Designing a minibinder against an Aurantimonadaceae phage tail assembly protein

An arginine near the start of the target chain sits on a strand whose backbone is open to pairing with another protein. It marks one edge of the site, which continues across a helix to a hydrophobic patch on further strands. The target is a phage tail assembly protein from Aurantimonadaceae, possibly a single domain of it, and the binder has 94 residues. All structures and binding outcomes here are computed, and nothing is measured experimentally.

Target: MSEVRIPLSRRYDHGTTPFDTVVLREPKLKDRRAGGPVLDIQRGVVLRDDEAIWRYVAMLMIEPASPGAIDLLDLADAEMLSETIVGFFTKARLSFIERTNSSSGSDGTPDASNG

Starting binder: GAALRRLTIDGRTVYVLILQAAPGQRLEEVLLGDDPAPPPDDTPRRAYYQIFIEEPDGRETFLGAGLELVRSAEEAERLVEREARRAVARYLRR

Predicted structure:
């Protein structure tokens, strides 16, 4: 299972265990179904869905174990979490595109239904 | 255009997510695009990047992000290389 560590700018103390890193697991399809899209287009303007982003943080956070711990984060540290969440979906799309561009164009896949 | 670069720096695998937005284009549009062509090589662009290092246990560590106006595709590639090397050096010295 892939995980992403986000080192924070300082140590935070919330309840029983201080922390200076957030660890998020990589989202899976079930997470995408539960959390919805993080980017949306309204009237031709692309918007970040801030509520969705924070739902993903709650669903994906492995460390710290306490769900409320991130409420202590400085805004710059919170922005890093927000950027990391959006980045998961962009990286997944780019990995698909990279795989397609590097291999499929020259392999000569048959057009017929017999592959 | 958007791309995911894979680099080797000091024996470590490093990933850089880079988005390049032409003048008048919003970065969010690049995020949503399926594979918009990058700006022409000599066109100024805003380059947004995120840098990650792969750890020996298979996890990634986020090393930082930035946004910079560059004058060409070549400057964008130099930016990515420079900032990734700086981030890795800082991280490994911590």
């Amino acid at each position: 299972m892939s995980e992403v560590r986000i080192p924070l700018s300082r140590r935070y103390d919330h309840g029983t265990t201080p922390f200076d890193t957030v660890v998020l697991r990589e989202p899976k399809l079930k997470d995408r179904r539960a959390g919805g899209p993080v980017l949306d287009i309204q009237r031709g303007v692309v918007l970040r869905d801030d509520e969705a982003i924070w739902r993903y943080v709650a669903m994906l956070m492995i460390e710290p174990a306490s769900p409320g711990a991130i409420d202590l984060l400085d805004l710059a540290d919170a922005e890093m979490l927000s950027e990391t969440i959006v980045g998961f979906f962009t990286k997944a799309r780019l990995s698909f595109i990279e795989r397609t561009n590097s291999s499929s164009g020259s392999d000569g896949t048959p057009d017929a239904s017999n592959g | 255009g958007a791309a995911l670069r894979r680099l080797t720096i000091d024996g470590r695998t490093v990933y850089v997510l880079i988005l390049q937005a032409a003048p008048g284009q919003r970065l969010e549009e690049v995020l949503l695009g399926d594979d918009p062509a990058p700006p022409p090589d000599d066109t100024p662009r805003r380059a947004y990047y995120q840098i990650f290092i792969e750890e020996p246990d298979g996890r990634e560590t986020f090393l930082g992000a930035g946004l910079e106006l560059v004058r060409s595709a070549e400057e964008a590639e130099r930016l990515v290389e420079r900032e990734a090397r700086r981030a890795v050096a800082r991280y490994l010295r911590r």

At the start, binder strand 4 pairs with the target strand carrying that arginine, R5. Binder strand 3 faces the target helix around E83 and K91, and binder helix 1 covers target L39, I41 and V46. Each variant is compared with the parent, meaning the best design so far, and its changes are kept only if it improves on it. Changes always refer to binder positions.

The predicted effect of A3I+R26F on binding is detrimental. A3 on strand 1 only grazes target L94, and loop residue R26 only grazes target V45 and V46. Larger hydrophobic groups might seem to suit such neighbors, but the variant has no reliable pose, so the cause is unclear.

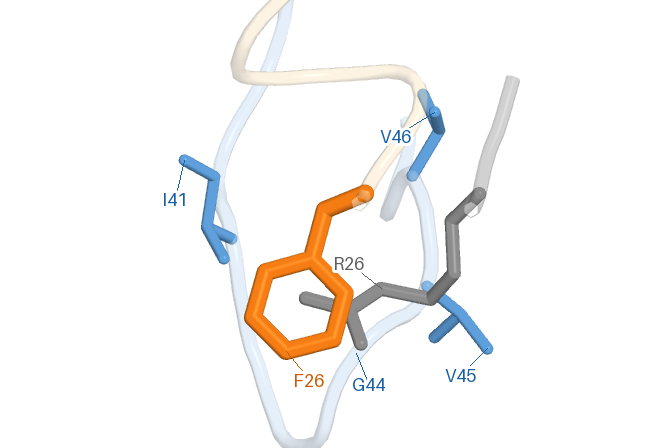
R26F beside target I41, V45 and V46, with the old side chain gray, the new one orange and the target's residues blue. The close-ups each come from a single predicted structure, whose polar contacts are dashed; the description keeps to bonds found in a majority of the models.

One would expect G33W+E60L to bind far more weakly than the parent. E60 on strand 4 pairs its backbone with target E3 and R5 and forms a salt bridge with target K91, which leucine cannot do. Tryptophan also replaces a flexible loop glycine near target R93. Either could matter, and no dependable pose emerges to separate them.

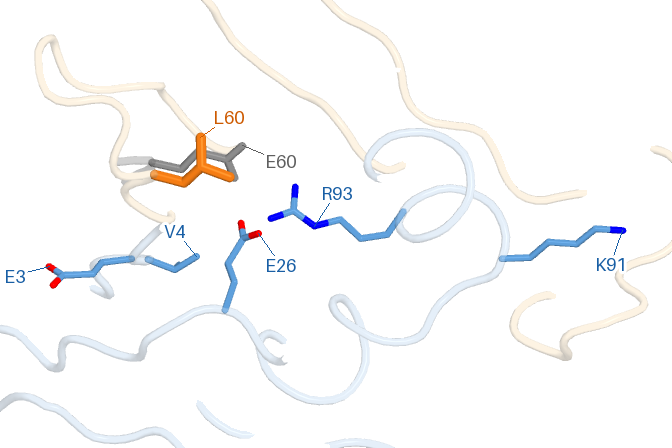
E60L with target E3, V4, K91 and R93.

The G33E+Q50T variant is predicted to lose much of its affinity. Q50 on strand 3 hydrogen bonds to the backbone of target E83, a reach that threonine may be too short to make. Glutamate at 33 could in principle complement target R93, but the model cannot place this binder with confidence.

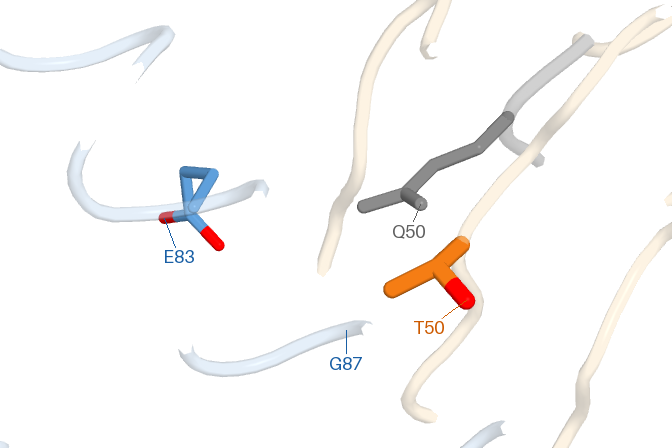
Q50T with target E83 and G87.

As far as predicted binding goes, E28P+E55M is strongly detrimental. In the parent, E28 on helix 1 rests against target V46, and E55 on strand 3 forms a salt bridge with target R5. Methionine removes that charge, and proline may disturb the helix. With the pose uncertain, both explanations remain guesses.

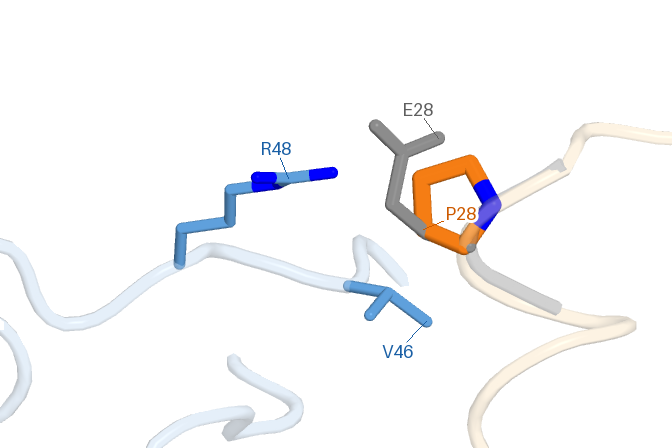
E28P near target V46 and R48, with the variant laid onto the earlier design's pose.

Variant L32M+F52Y, modelled against the target: a large gain in affinity. M32 on helix 1 covers target L39, I41 and V46, just as leucine does. Y52 on strand 3 likewise keeps the contacts of phenylalanine with target V4 and K91, while binder L31 loses a backbone hydrogen bond to target R93. Flexible methionine may fit the patch better, and a hydroxyl may suit the polar surroundings of a lysine, but the contacts alone do not explain the gain. Both changes go into the parent.

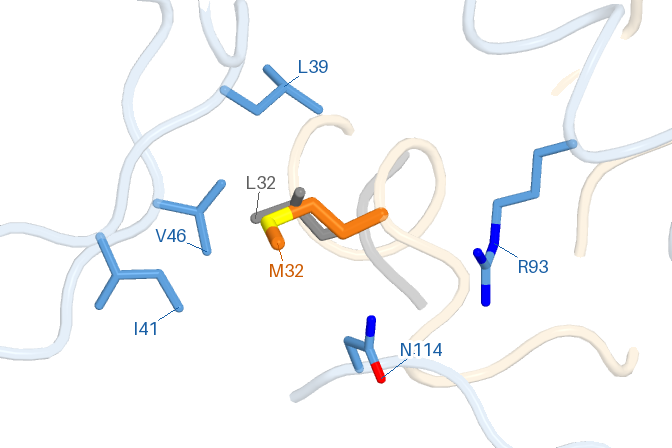
L32M with target L39, I41, V46 and R93.

The computed effect of A2L+R26Y on binding is about neutral. Leucine on strand 1 reaches target T90 as well as L94, where alanine touches only L94. Tyrosine gives up what R26 has in this parent, a contact with target V45 and a hydrogen bond to the V46 backbone. The gain and loss may cancel, and neither change is kept.

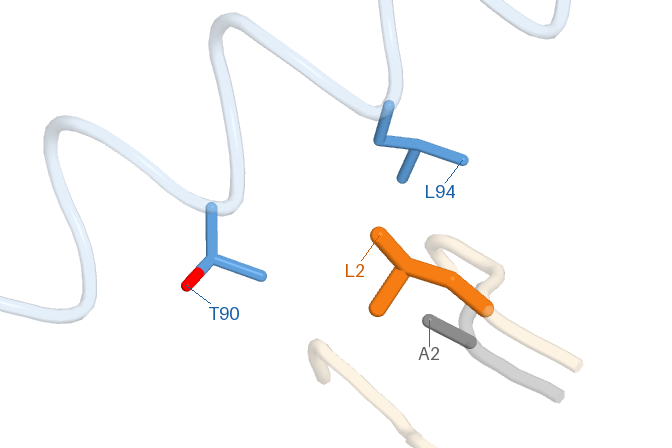
A2L with target T90 and L94.

One would expect A21F+A47V to bind more tightly than the parent. Neither position, on strands 2 and 3, has a lasting target contact before or after. Elsewhere, binder L17, E28 and D35 pick up target K91, L39 and I97 respectively, while A2, L4 and F62 lose contacts. The larger side chains may adjust the binder's own packing, though this is only an inference. This variant becomes the parent.

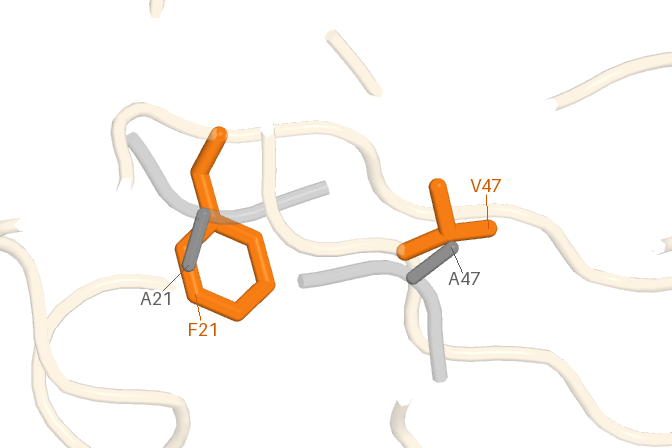
A21F and A47V, with no target residue close enough to draw.

The G58F+F62Q variant is predicted to lose a great deal of affinity. Both changes lie on strand 4. Glutamine keeps the backbone pairing with target R5 but loses the packing of the F62 ring against target M80 and E83. F58 gains no stable contact in place of the glycine's slight touch on target M1. The missing ring is a plausible cause, although losing the glycine could also strain the strand.

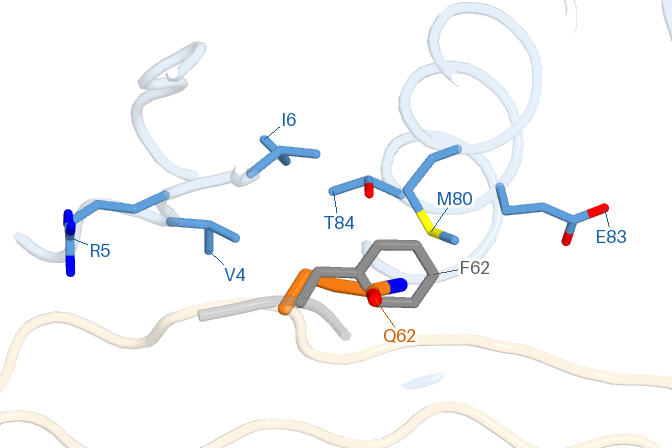
F62Q with target R5, I6, M80 and E83.

For predicted binding, E29Y+D35Y is roughly neutral. Y29 on helix 1 lies against target V46, as the glutamate does. In the following loop, Y35 spreads over target R93, L94 and I97, where aspartate meets only I97. The broader contact brings no evident benefit, and the parent stays.

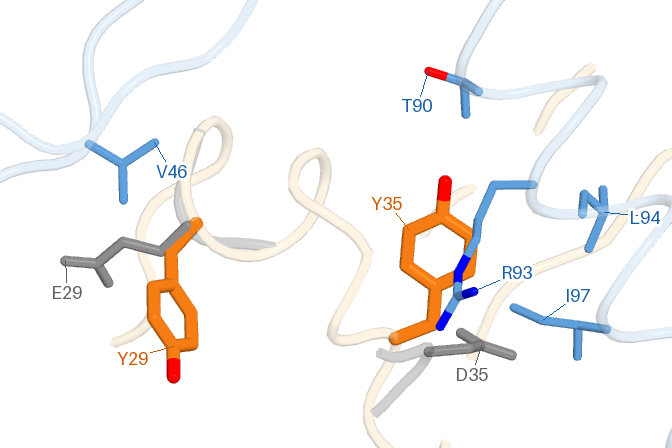
D35Y and E29Y with target V46, R93, L94 and I97.

Variant Q50Y+F62Q, modelled against the target: a large loss in affinity. Y50 packs against target E83 and G87 and hydrogen bonds to both, going beyond the glutamine's bond to the E83 backbone. However, Q62 again leaves target M80 and E83, and binder L17, L31 and A65 lose packing on the target helix. Both variants containing F62Q fare badly, which points toward the ring without isolating it.

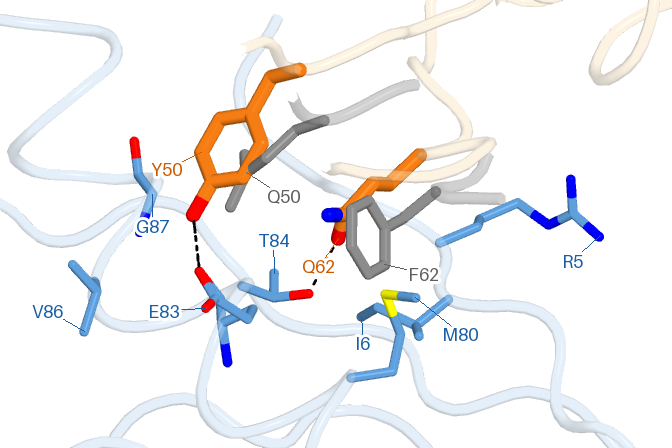
F62Q and Q50Y with target R5, M80, E83 and G87.

The predicted effect of Y52F+R94I on binding is strongly detrimental. Back as phenylalanine, position 52 keeps target K91 but loses V4, and binder L31 and A65 lose contacts with the target helix. Position 94, at the binder's end, has no persistent target contact in either form. This fits a preference for tyrosine at 52, but R94I may share the blame.

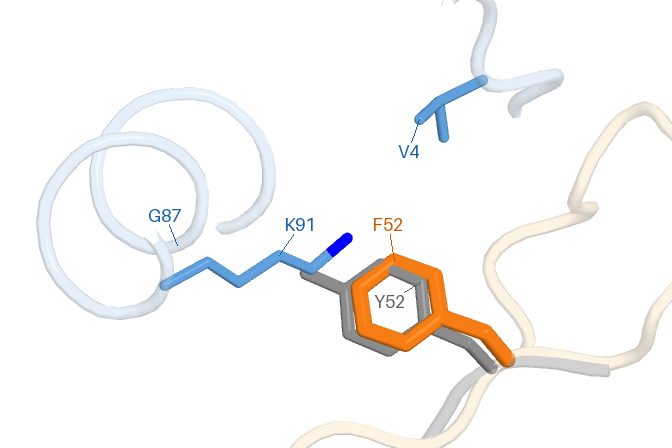
Y52F with target V4, G87 and K91.

One would expect T61G+L63Y to bind much more weakly than the parent. T61 on strand 4 hydrogen bonds to target R5 and packs against R5 and P7, whereas glycine merely brushes R5. Y63 reaches target P7, unlike leucine, which skims M80, and binder D57 gains a salt bridge with R5. These additions apparently fall short, perhaps because glycine also favors strand geometry less than threonine does.

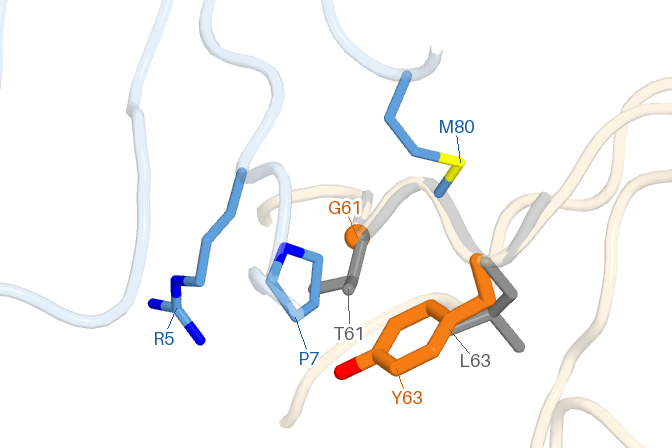
T61G and L63Y with target R5, P7 and M80.

The E28R+E54L variant is predicted to suffer a large drop in affinity. In this parent, E28 lies along target L39, V46, L47 and R48 and forms a salt bridge with R48. Arginine retains only V46, and binder R26 and E29 lose their hold on that residue. Position 54 on strand 3 makes no lasting contact either way, so placing a positive charge near R48 is the likelier cause.

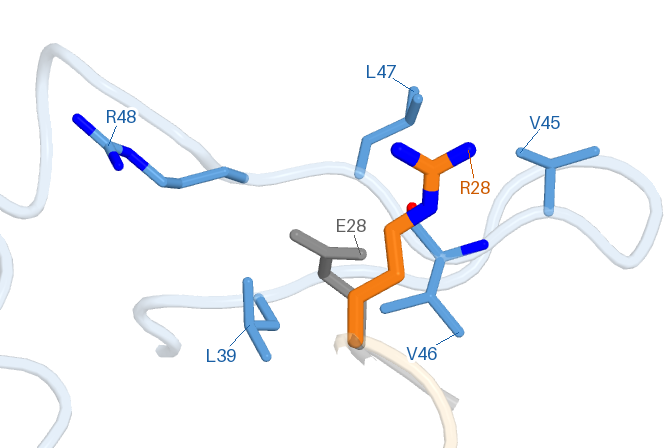
E28R with target L39, V46, L47 and R48.

As far as computed binding goes, A2I+L4M is beneficial. On strand 1, I2 packs against target T90 and L94, where alanine now scarcely reaches L94. M4 trades a backbone pairing with target S113 for light contact with K91 and L94, and binder D34 gains a backbone hydrogen bond to target R93. Better hydrophobic coverage of the helix may help, although leucine at 2 reaches the same residues in the neutral A2L+R26Y variant. Both changes are carried forward.

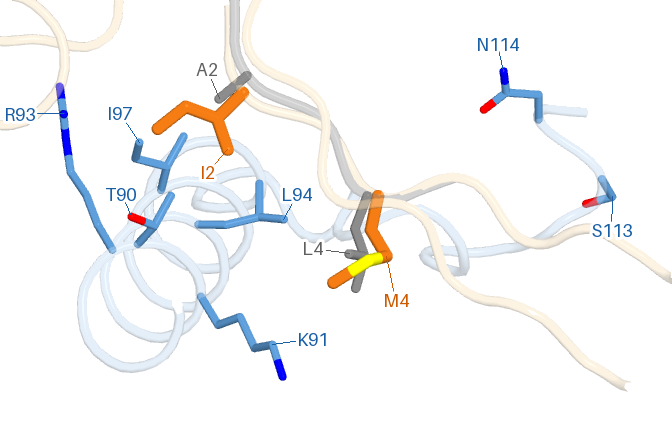
L4M and A2I with target T90, K91, L94 and S113.

Variant L19V+A22P, modelled against the target: essentially no change in affinity. V19 on strand 2 just touches target T90, which leucine does not steadily do, and loop position 22 stays clear of the target. Both seem peripheral, and neither is adopted.

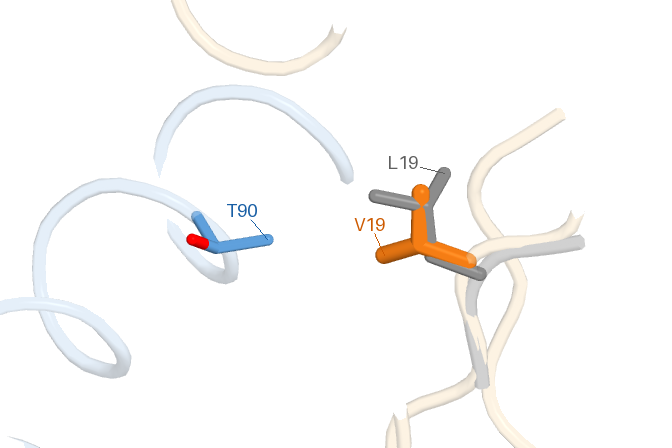
L19V with target T90.

The predicted effect of V30T+A65D on binding is severely detrimental. V30 on helix 1 makes a backbone hydrogen bond to target R93, which threonine could in principle keep. A65 on strand 4 sits against target E83, so aspartate would bring like charges together. Repulsion is a reasonable guess, but there is no trustworthy pose to check it against.

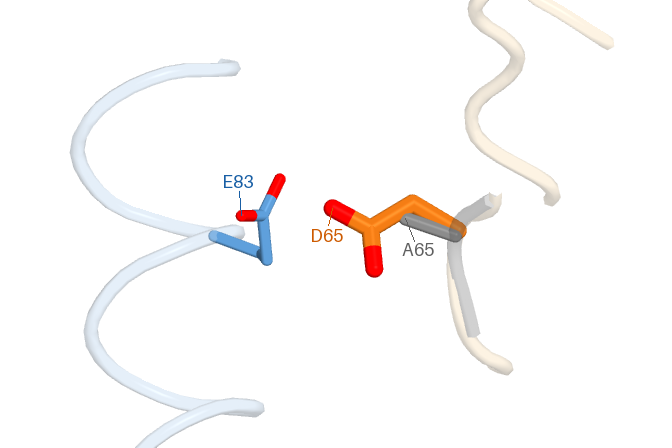
A65D near target E83, with the variant laid onto the earlier design's pose.

One would expect G33Q+D35N to bind about as tightly as the parent. Q33 preserves the glycine's backbone hydrogen bond to target R93, and N35 touches target I97 as aspartate does. Binder V30 and D34 lose their backbone bonds to R93 at no apparent cost, suggesting a forgiving loop. The parent is unchanged.

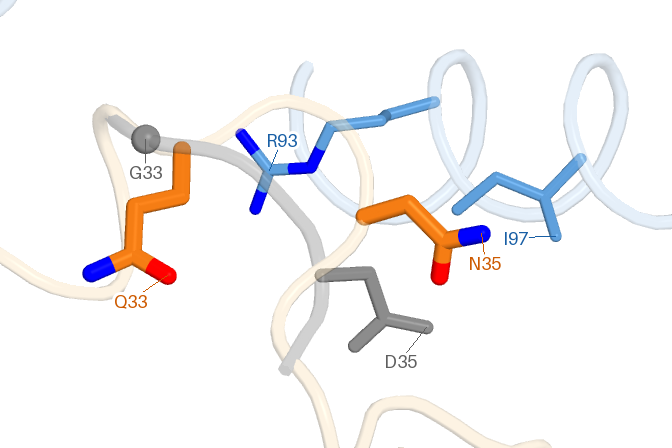
D35N and G33Q with target R93 and I97.

The Y52W+E60Q variant is predicted to lose affinity heavily. Tryptophan contacts target V4 and K91, where tyrosine in this parent contacts only K91. Q60 keeps the backbone pairing with target R5 but reduces the K91 salt bridge to a hydrogen bond, and binder I2 and E28 lose packing on target T90 and R48. The lost charge would fit the E60L result, though the bulkier ring may also shift the binder.

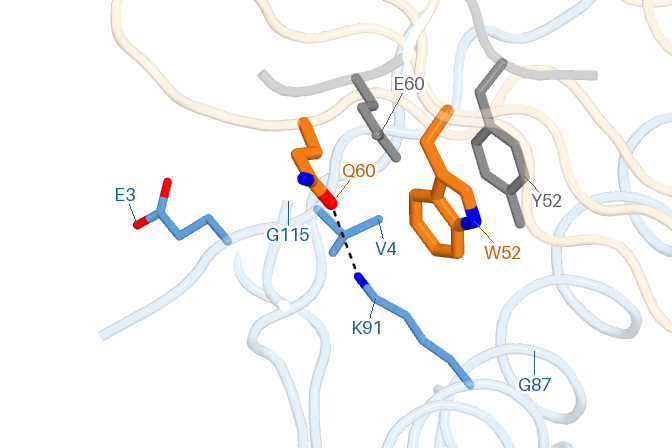
E60Q and Y52W with target E3, V4, G87 and K91.

The best design overall is therefore the start with A2I+L4M+A21F+L32M+A47V+F52Y. It is predicted to bind far better than the starting binder, with a confidently modelled interface.

Final binder: GIAMRRLTIDGRTVYVLILQFAPGQRLEEVLMGDDPAPPPDDTPRRVYYQIYIEEPDGRETFLGAGLELVRSAEEAERLVEREARRAVARYLRR

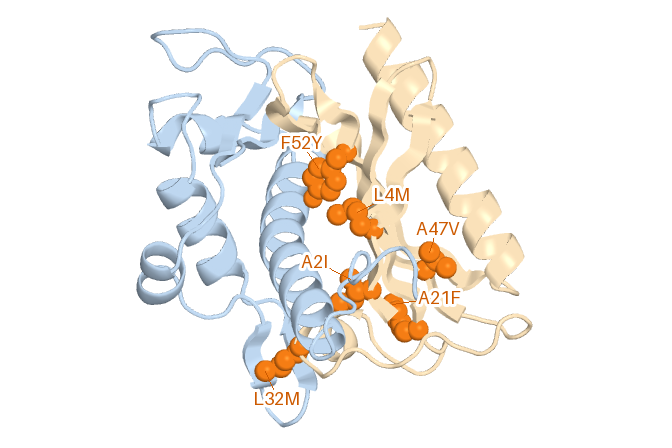
The whole final complex, with the target pale blue, the binder pale orange and side chains that differ from the start as orange spheres.

Since the changes come in pairs, preferences at single positions remain inferences. The predictions favor a binder strand paired with target R5, with threonine at 61 against R5 and P7 and phenylalanine at 62 against target I6, M80 and E83. They favor glutamates at 28, 55 and 60, facing target R48, R5 and K91. They also favor methionine at 32 on the target's L39, I41 and V46 patch, tyrosine at 52 beside K91, glutamine at 50 reaching the E83 backbone, and an aliphatic group at 2 over target T90 and L94.

The predictions disfavor variants that remove those acidic charges, shrink 61, make 62 polar or put an acid at 65 next to target E83. Positions 19, 22, 29 and 35 appear tolerant, and extra contact there brings no predicted gain.